# Antibody swaps against a bAvd-like domain-containing protein

An arginine on the target reaches between the antibody's heavy and light chains, meeting an aromatic ring from one and acidic side chains from the other. The target is a bAvd-like domain-containing protein from Oceanospirillales, and the binder is an antibody Fv.

Target sequence: MGGSQFILRQKLEDFSFYFFPIIDRFPTREKWALCSQIKNCVYRLMRRCIQVEKSRDKRRFAFEMDVDMELLRYLIRLAHKSRYLNSKRLQTVSQKVGELGRILGGMLRSFGVQP

Starting Fv: VH: QVQLPESGPRLVKPSETLSLTCSVSGESISALFTFWTWIRQHPGKGLEWIGNINSNGQTYYSPSLKTRLTISIDTSKNQFYLRLNSATAADTAVYYCARYRSPVARILLGNAGMDVWGQGTTVTVSS VL: DIVMTQSPLSLPVTPGEPASISCRSSQSLVESNGKSDLDWYLQKPGQSPQLLIYLVSNRASGVPDRFSGSGSGTYFTLKISRVEAEDVGVYYCMQMVQDPMTFGQGTKVEIK

In silico complex, binder last:
């Protein structure tokens, strides 16, 4: 079984299967703007999980994931403020992002980095 | 203060490639919630959308032009480009570039839509 | 393609009086969020187009409050409460609800 970066990558995949169909229904004008930014943020997080596994510079990549997690939360909040997500959907998405954040926090602590 | 000057050859021969550059000044071409647009206006006619590109290089093209059209972006030069292959006289028009702010940008920036336009450049396709 | 039809195509006006331009779409402009989505642009003589109204009714920065937009679904209106000489030009409605992005044919507003 892999380490926390393997678990986080699998949870990010599950999150994308849940969330990407939702954002694909956002207004057409967002397809190449907000929607693109959200998808790229999630893909970047996945790439960083692989980099953490394969690199000696694990702490740098883990810190970059923490930054991207904050960006993801921000983009989701903007989607809700724009009324693309109702409050029920926001709560579910936020709970799923919270789980990702807790796994990342554990990974940061294992590398000696406080979140 | 954001400006979008268009540049490129003003005369293009039939069957050759129409090539234009839009230079973005006063902000980063990588600005969030933004994509960059080419629009043209034939002599005495209205506005026709050509295509869009975002800072990640994702493009969307008018179906009528798609087979001849390439839009590209160079974020290091803060520029985006239009190439229209196999030009004909029907491609004679004023060409505009424009900044498009998606609706989510309204929350942060107060505007959405094509809020900044270039001055336009006339391209004539003739022998 | 969604066809955008403006009326009238030519609108002579007297300064100080109201003006109204309509825009009709061949298909609904309601997005998945339940809101209609349509822009208005003005092209003054010899100039590039400029944004007036976005998302049906929102004035762009710097646009005077004499301009207002309304409508939903397939029918939209731009109103000028008191026309000024500087308001002459060609007005275009535009949709980006469905690909490809399309403009109305334009309404030329000019002083009588």
């Amino acid at each position: 079984m892999g380490g926390s970066q393997f678990i986080l990558r699998q949870k990010l995949e599950d999150f994308s299967f849940y969330f990407f169909p939702i954002i694909d229904r956002f207004p057409t004008r967002e397809k190449w703007a907000l929607c693109s930014q959200i998808k790229n943020c999630v893909y970047r997080l996945m790439r960083r999980c692989i980099q953490v596994e394969k690199s000696r510079d694990k702490r740098r990549f883990a810190f970059e994931m923490d930054v991207d997690m904050e960006l993801l939360r921000y983009l989701i909040r903007l989607a809700h403020k724009s009324r693309y997500l109702n409050s029920k959907r926001l709560q579910t998405v936020s709970q799923k992002v919270g789980e990702l954040g807790r796994i990342l926090g554990g990974m940061l602590r294992s590398f000696g980095v406080q979140p | 203060q954001v400006q979008l000057p268009e540049s490129g050859p003003r005369l293009v021969k039939p069957s050759e490639t129409l090539s234009l550059t839009c230079s973005v000044s006063g902000e980063s071409i990588s600005a969030l919630f933004t994509f960059w647009t080419w629009i043209r206006q034939h002599p005495g006619k209205g506005l026709e959308w050509i295509g869009n590109i975002n800072s990640n290089g994702q493009t969307y093209y008018s179906p009528s032009l798609k087979t001849r059209l390439t839009i590209s972006i160079d974020t290091s030069k803060n520029q985006f480009y239009l190439r229209l292959n196999s030009a004909t006289a029907a491609d004679t028009a004023v060409y505009y570039c424009a900044r498009y702010r998606s609706p989510v940008a309204r929350i942060l920036l107060g505007n959405a839509g094509m809020d900044v336009w270039g001055q336009g450049t006339t391209v004539t396709v003739s022998s | 393609d969604i066809v955008m039809t403006q009326s009238p195509l030519s609108l002579p006006v007297t300064p100080g009086e109201p003006a109204s331009i309509s825009c009709r779409s061949s298909q609904s402009l309601v997005e998945s969020n339940g809101k209609s989505d349509l822009d208005w642009y003005l092209q003054k003589p010899g100039q590039s187009p400029q944004l007036l109204i976005y998302l049906v009714s929102n004035r762009a920065s710097g646009v005077p409050d004499r301009f207002s937009g309304s409508g939903s679904g397939t029918y939209f209106t731009l109103k000028i409460s008191r026309v000024e000489a500087e308001d002459v030009g060609v007005y275009y409605c535009m949709q980006m609800v469905q690909d490809p992005m399309t403009f109305g044919q334009g309404t030329k507003v000019e002083i009588k």

Every structure and binding outcome here is computed rather than measured. Each trial is compared with the template, the best design so far. Numbering is sequential along each chain. Binder residues are marked heavy or light, and unmarked residues are the target's.

## Heavy Ile107Val

Problem: Heavy Ile107 in CDR-H3 rests against Lys81 and Ser82. Is it true that valine would leave binding unaffected?

Solution: Yes, predicted binding is essentially unaffected, and the template stays. The shorter side chain keeps Lys81 but loses Ser82, suggesting that this contact matters little.

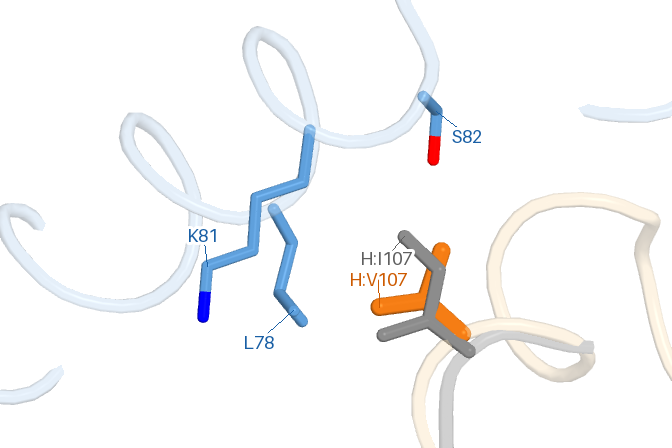
Heavy Ile107Val near Leu78, Lys81 and Ser82, with the old side chain gray, the new one orange and target residues blue. Throughout, dashed lines are the polar contacts of just the one model drawn; the text follows the consensus of the predictions, so the two can differ.

## Heavy Asn56Phe

Problem: Heavy Asn56 in CDR-H2 hydrogen-bonds to Ser36. Does phenylalanine weaken or strengthen the association?

Solution: It strengthens the predicted association, and this variant becomes the template. The ring lies across Ser36, Gln37 and Asn40. Covering this helical surface probably repays the lost hydrogen bond.

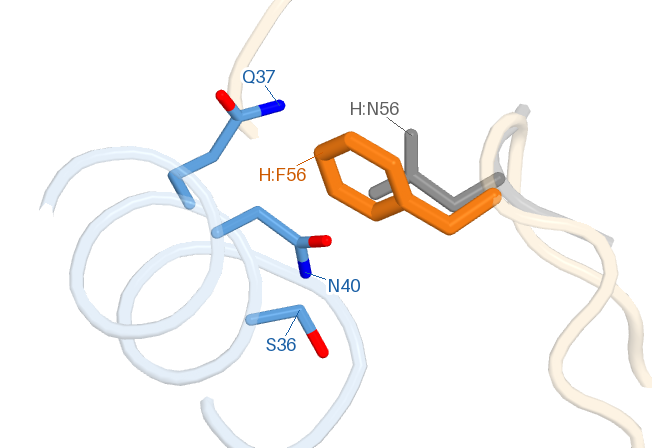
Heavy Asn56Phe beside Ser36, Gln37 and Asn40.

## Heavy Leu32Met + heavy Tyr100Phe + light Asn33Ser

Problem: Heavy Leu32 in CDR-H1 contacts Gln37, heavy Tyr100 in CDR-H3 leans on and hydrogen-bonds to Arg29, and light Asn33 in CDR-L1 grazes Pro27, Arg83 and Tyr84. Could these swaps cost the binder some grip?

Solution: No, the modelled grip tightens, and all three enter the template. Methionine keeps Gln37, phenylalanine meets Arg29 without the hydrogen bond, and serine settles against Tyr84. Light Lys35 also no longer sits close to Arg83, possibly easing repulsion. No single swap can be credited.

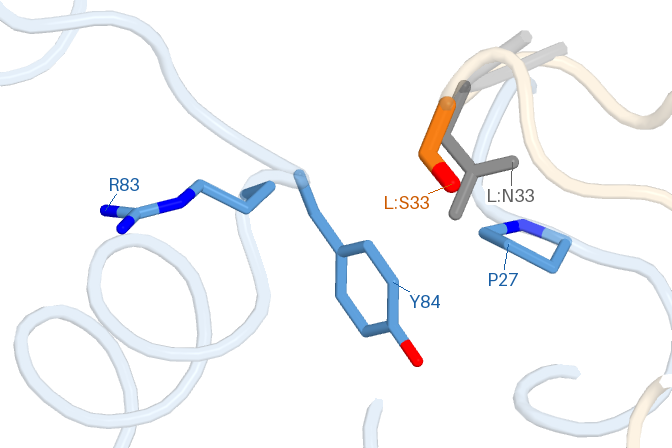
Light Asn33Ser beside Pro27, Arg83 and Tyr84.

## Heavy Phe35Ala + heavy Tyr60Asp + light Met96Phe

Problem: Heavy Phe35 in CDR-H1 and heavy Tyr60 in CDR-H2 flank Trp32, while light Met96 in CDR-L3 contacts Thr28 and Arg29. Would these swaps disrupt binding?

Solution: No, predicted binding looks undisturbed, and the template stays. All three new residues touch Trp32, with phenylalanine keeping Thr28 but leaving Arg29. The added ring may offset those removed.

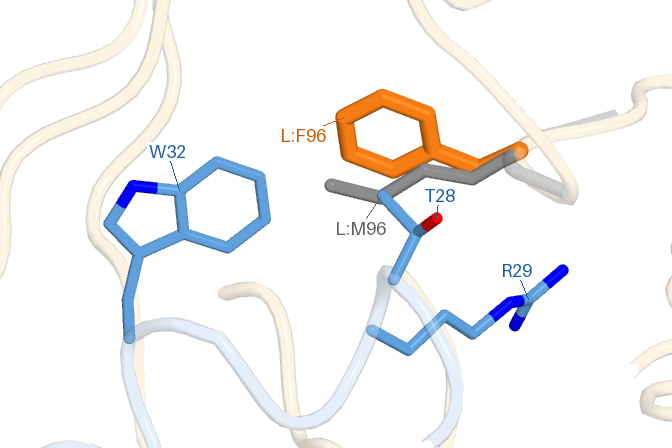
Light Met96Phe beside Thr28, Arg29 and Trp32.

## Heavy Tyr60Asp + light Ser32Lys + light Asp99Leu

Problem: Heavy Tyr60 contacts Trp32, light Ser32 in CDR-L1 hydrogen-bonds to the Arg25 backbone, and light Asp99 in CDR-L3 skims Thr28 and Lys31. Could these swaps weaken the interaction?

Solution: Unlikely; they are predicted to strengthen it and are carried forward. Heavy Asp60 forms a salt bridge with Lys31 and both touches and hydrogen-bonds to Trp32, while leucine fits against Thr28. Together these gains may outweigh placing lysine near the similarly charged Arg25.

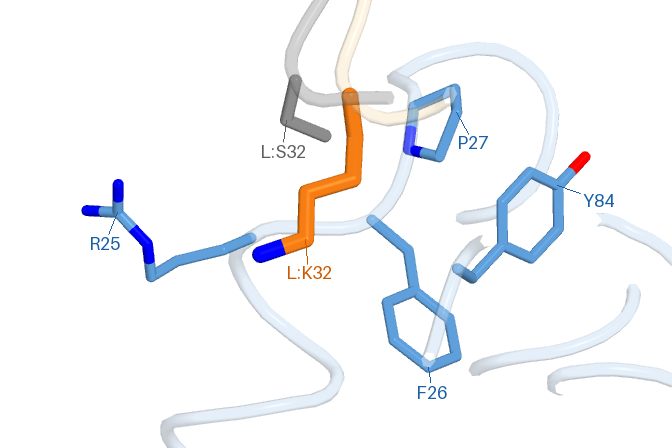
Light Ser32Lys beside Arg25, Phe26, Pro27 and Tyr84.

## Heavy Phe100Gln + heavy Val104Glu + heavy Leu108Ile

Problem: In CDR-H3, heavy Phe100 meets Arg29 and heavy Leu108 brushes Tyr74. Heavy Val104 nestles among Glu30, Leu34 and Leu78, its backbone hydrogen-bonding to Glu30. Do these swaps make the binder stickier?

Solution: No, it is predicted to be far less sticky, and the template stays. No reliable bound arrangement emerges. Glutamate may be poorly suited to a site between leucines and another acid, though the other swaps could contribute.

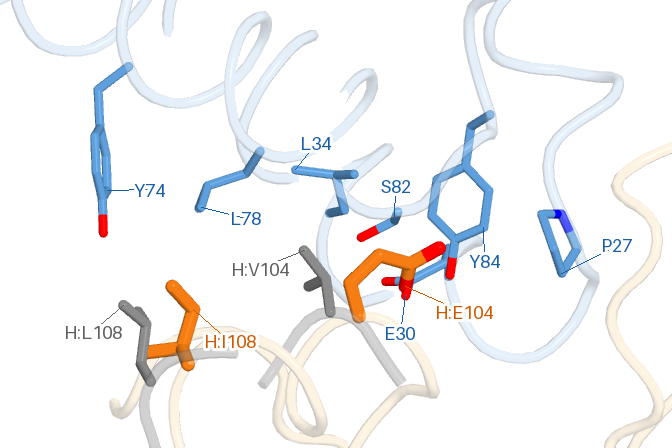
Heavy Val104Glu + heavy Leu108Ile laid onto the template's pose, near Glu30, Leu34, Tyr74 and Leu78.

## Heavy Ile107Thr

Problem: Heavy Ile107 now lies against Leu78 and Lys81. Is it true that threonine would leave binding unaffected?

Solution: Yes, computed binding is essentially unaffected, so the template is kept. The smaller, polar residue only grazes Leu78. As with valine, the result suggests that full isoleucine packing is dispensable.

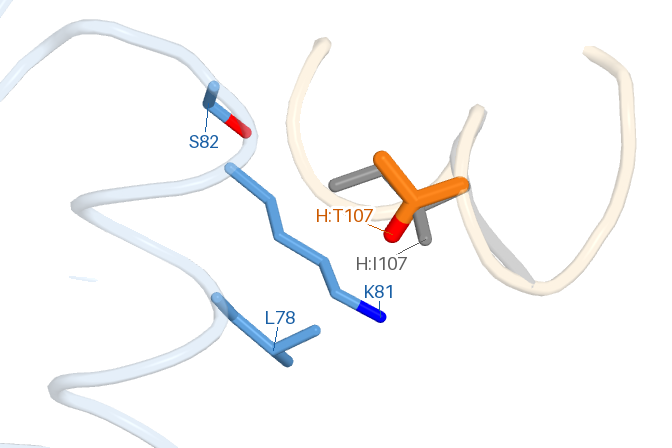
Heavy Ile107Thr beside Leu78, Lys81 and Ser82.

## Heavy Gln58Leu

Problem: Heavy Gln58 in CDR-H2 touches Trp32 and hydrogen-bonds to Ser36. Does leucine weaken or strengthen the association?

Solution: It does neither in the prediction, and the template stays. Leucine gives up the hydrogen bond and rests against Lys31 and Trp32, plausibly an even trade of polar for nonpolar contact.

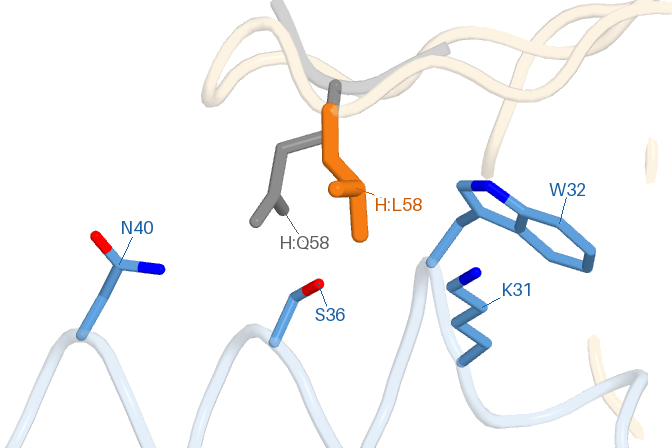
Heavy Gln58Leu beside Lys31, Trp32 and Ser36.

## Heavy Gln58Phe + heavy Ser102Gln + heavy Gly113Asn

Problem: Heavy Gln58 engages Trp32 and Ser36. In CDR-H3, heavy Ser102 hydrogen-bonds to Glu30, and heavy Gly113 just reaches Arg29. Could these swaps cost some grip?

Solution: Yes, the predicted grip loosens greatly, and the template stays. The complex is too uncertain to assign contacts. Every swap adds bulk, so crowding is plausible, but its source is unresolved.

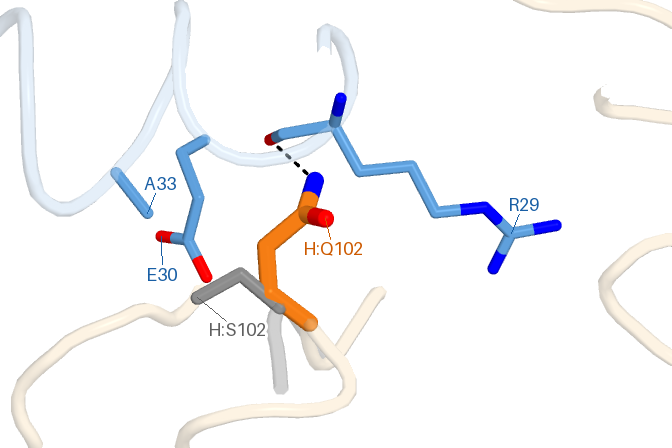
Heavy Ser102Gln beside Arg29, Glu30 and Ala33.

## Heavy Met32Leu + heavy Gln58Asn + heavy Pro103Thr

Problem: Heavy Met32 contacts Gln37, heavy Gln58 meets Trp32 and Ser36, and heavy Pro103 in CDR-H3 lies on Arg29 and Glu30. Would these swaps disrupt binding?

Solution: No, modelled binding looks undisturbed, and the template is unchanged. Leucine keeps Gln37, and asparagine keeps Trp32 without bonding to Ser36. Threonine trades proline's packing for a backbone hydrogen bond to Glu30, which may balance the losses.

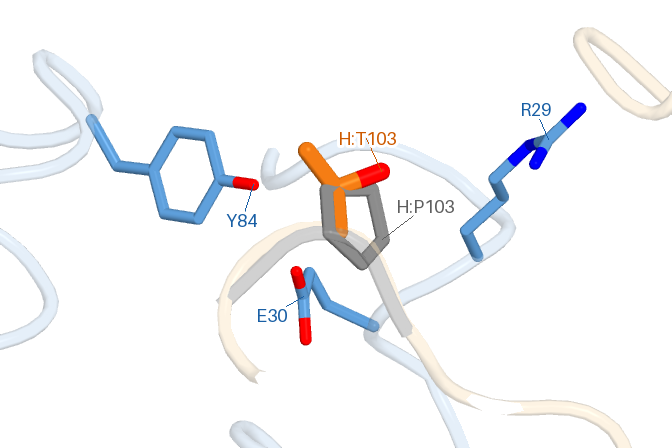
Heavy Pro103Thr beside Arg29, Glu30 and Tyr84.

## Heavy Asp60Phe + heavy Ser102Gln + light Asp37Tyr

Problem: Heavy Asp60 engages Lys31 and Trp32, heavy Ser102 bonds to Glu30, and light Asp37 in CDR-L1 forms a salt bridge with Arg29. Could these swaps weaken the interaction?

Solution: Yes, they are expected to weaken it severely, and the template stays. The binder finds no dependable placement. Removing acidic partners for Arg29 and Lys31 is a likely cause, although heavy Ser102Gln, shared with an earlier steep drop, is also suspect.

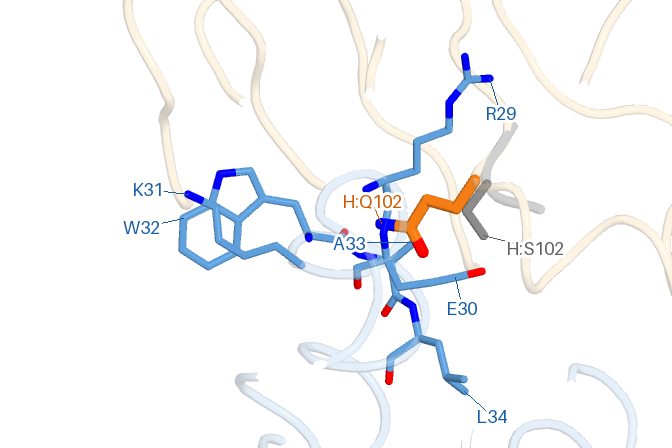
Heavy Ser102Gln laid onto the template's pose, near Arg29, Glu30 and Lys31.

## Heavy Phe56Asn + heavy Asp60Tyr + heavy Phe100Tyr

Problem: Heavy Phe56 covers Ser36, Gln37 and Asn40, heavy Asp60 holds Lys31 and Trp32, and heavy Phe100 meets Arg29. Does restoring their starting residues make the binder stickier?

Solution: No, it is computed to be far less sticky, and the template stays. Hydrogen bonds to Ser36 and Arg29 return, but the Lys31 salt bridge and the ring's helix coverage disappear. Contacts with Thr28, Leu78 and Tyr84 also lapse elsewhere, and these losses probably add up.

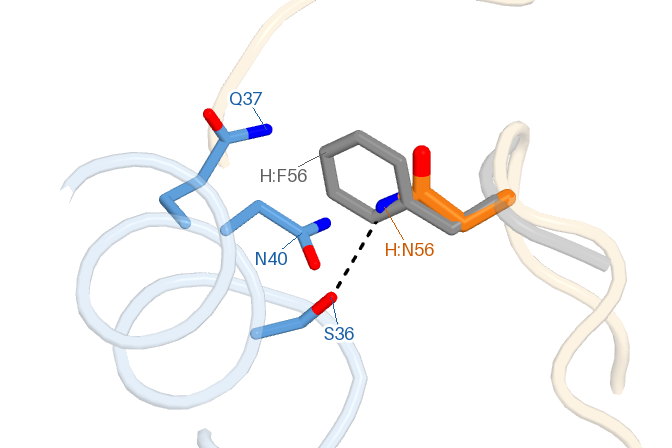
Heavy Phe56Asn beside Ser36, Gln37 and Asn40.

## Heavy Phe35Leu + heavy Phe56Ile + light Leu99Ile

Problem: Heavy Phe35 touches Trp32, heavy Phe56 spans Ser36, Gln37 and Asn40, and light Leu99 meets Thr28. Is it true that these swaps would leave binding unaffected?

Solution: Yes, predicted binding is about the same, and the template stays. The Trp32 and Thr28 contacts persist, while heavy Ile56 only skims Ser36 and Asn40. A new hydrogen bond between the heavy Thr59 backbone and Trp32 may compensate.

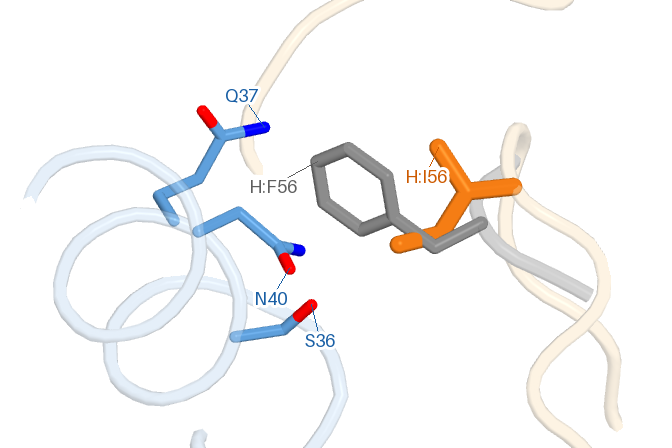
Heavy Phe56Ile beside Ser36, Gln37 and Asn40.

## Heavy Asn54Trp + heavy Gln58Met + heavy Ile107Ser

Problem: Heavy Asn54 and heavy Gln58 in CDR-H2 both touch Trp32 and hydrogen-bond to Ser36, the former also bonding to Trp32's backbone. Heavy Ile107 contacts Leu78 and Lys81. Does this variant weaken or strengthen the association?

Solution: It sharply weakens the predicted association, and the template stays. The Trp32 contacts survive, but the Ser36 hydrogen bonds vanish and serine finds no lasting partner. Heavy Phe56 also loses Ser36 and Gln37, perhaps displaced by the bulky new tryptophan, though no swap is tested alone.

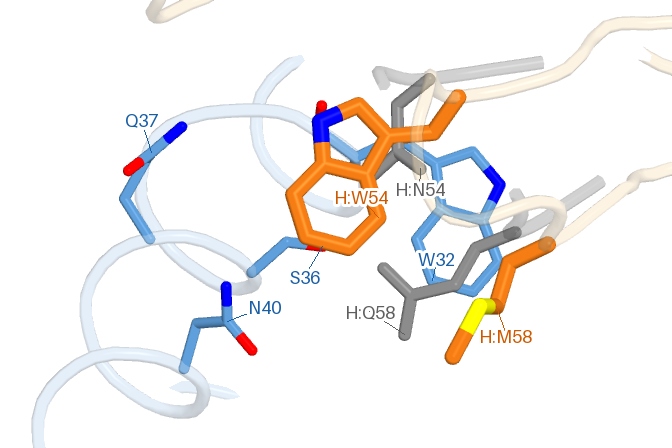
Heavy Asn54Trp + heavy Gln58Met beside Trp32, Ser36, Gln37 and Asn40.

## Heavy Thr34Glu + heavy Phe56Asn + light Lys32Ile

Problem: Heavy Thr34 in CDR-H1 grazes Trp32 and Ala33, heavy Phe56 covers Ser36, Gln37 and Asn40, and light Lys32 sits near Arg25. Could these swaps cost some grip?

Solution: No, the modelled grip stays as before, as does the template. Glutamate remains marginal, and asparagine bonds to Ser36. Isoleucine replaces a like-charge encounter with packing along Arg25, Phe26 and Pro27, possibly offsetting the lost ring.

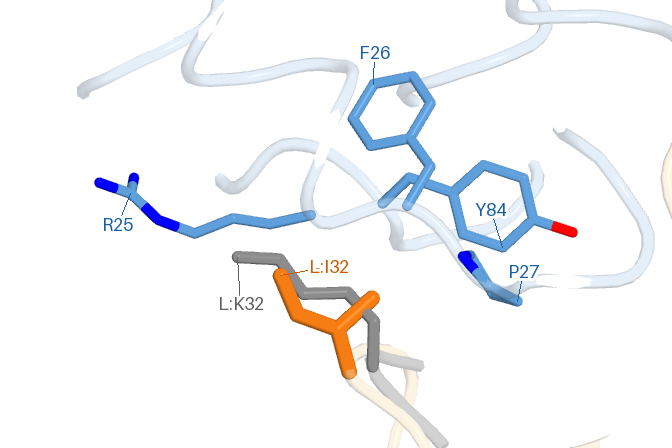
Light Lys32Ile beside Arg25, Phe26 and Pro27.

## The final design

The best design combines heavy Leu32Met + Asn56Phe + Tyr60Asp + Tyr100Phe with light Ser32Lys + Asn33Ser + Asp99Leu. It is predicted to bind far better than the start, with a confidently modelled interface.

Final Fv: VH: QVQLPESGPRLVKPSETLSLTCSVSGESISAMFTFWTWIRQHPGKGLEWIGNINSFGQTDYSPSLKTRLTISIDTSKNQFYLRLNSATAADTAVYYCARFRSPVARILLGNAGMDVWGQGTTVTVSS VL: DIVMTQSPLSLPVTPGEPASISCRSSQSLVEKSGKSDLDWYLQKPGQSPQLLIYLVSNRASGVPDRFSGSGSGTYFTLKISRVEAEDVGVYYCMQMVQLPMTFGQGTKVEIK

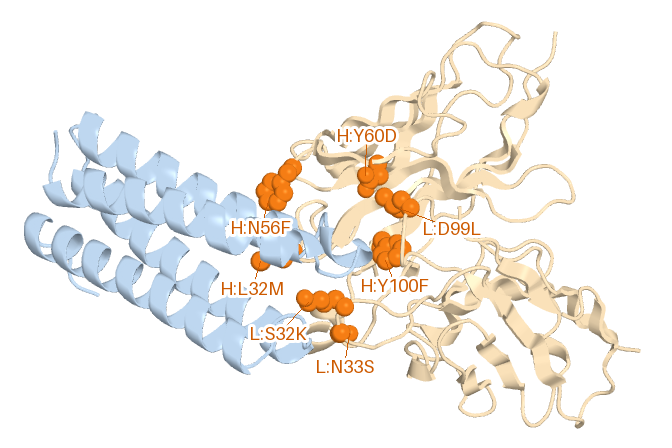
The final complex, with the target pale blue, the binder pale orange and side chains that differ from the start as orange spheres.

## What this target wants

The predictions favor acidic partners for the target's central positive charges: light Asp37 and light Asp39 for Arg29, and heavy Asp60 for Lys31. The last appears in both an improved and a neutral combination, so its own contribution is uncertain.

They also favor nonpolar coverage, with heavy Phe100 on Arg29, light Leu99 on Thr28, and heavy Phe33 and heavy Val104 on Leu34 and Leu78. Heavy Phe56, across Ser36, Gln37 and Asn40, is the only gain isolated by a single swap, although other changes can apparently compensate for its removal.

Heavy positions 58 and 107 tolerate modest swaps, while compact hydrogen-bonding residues look safest at heavy 54 and heavy 102. Judging from combined swaps, the predictions favor avoiding extra bulk at those last two positions, an acid at heavy 104, and removal of the salt bridges to Arg29 and Lys31.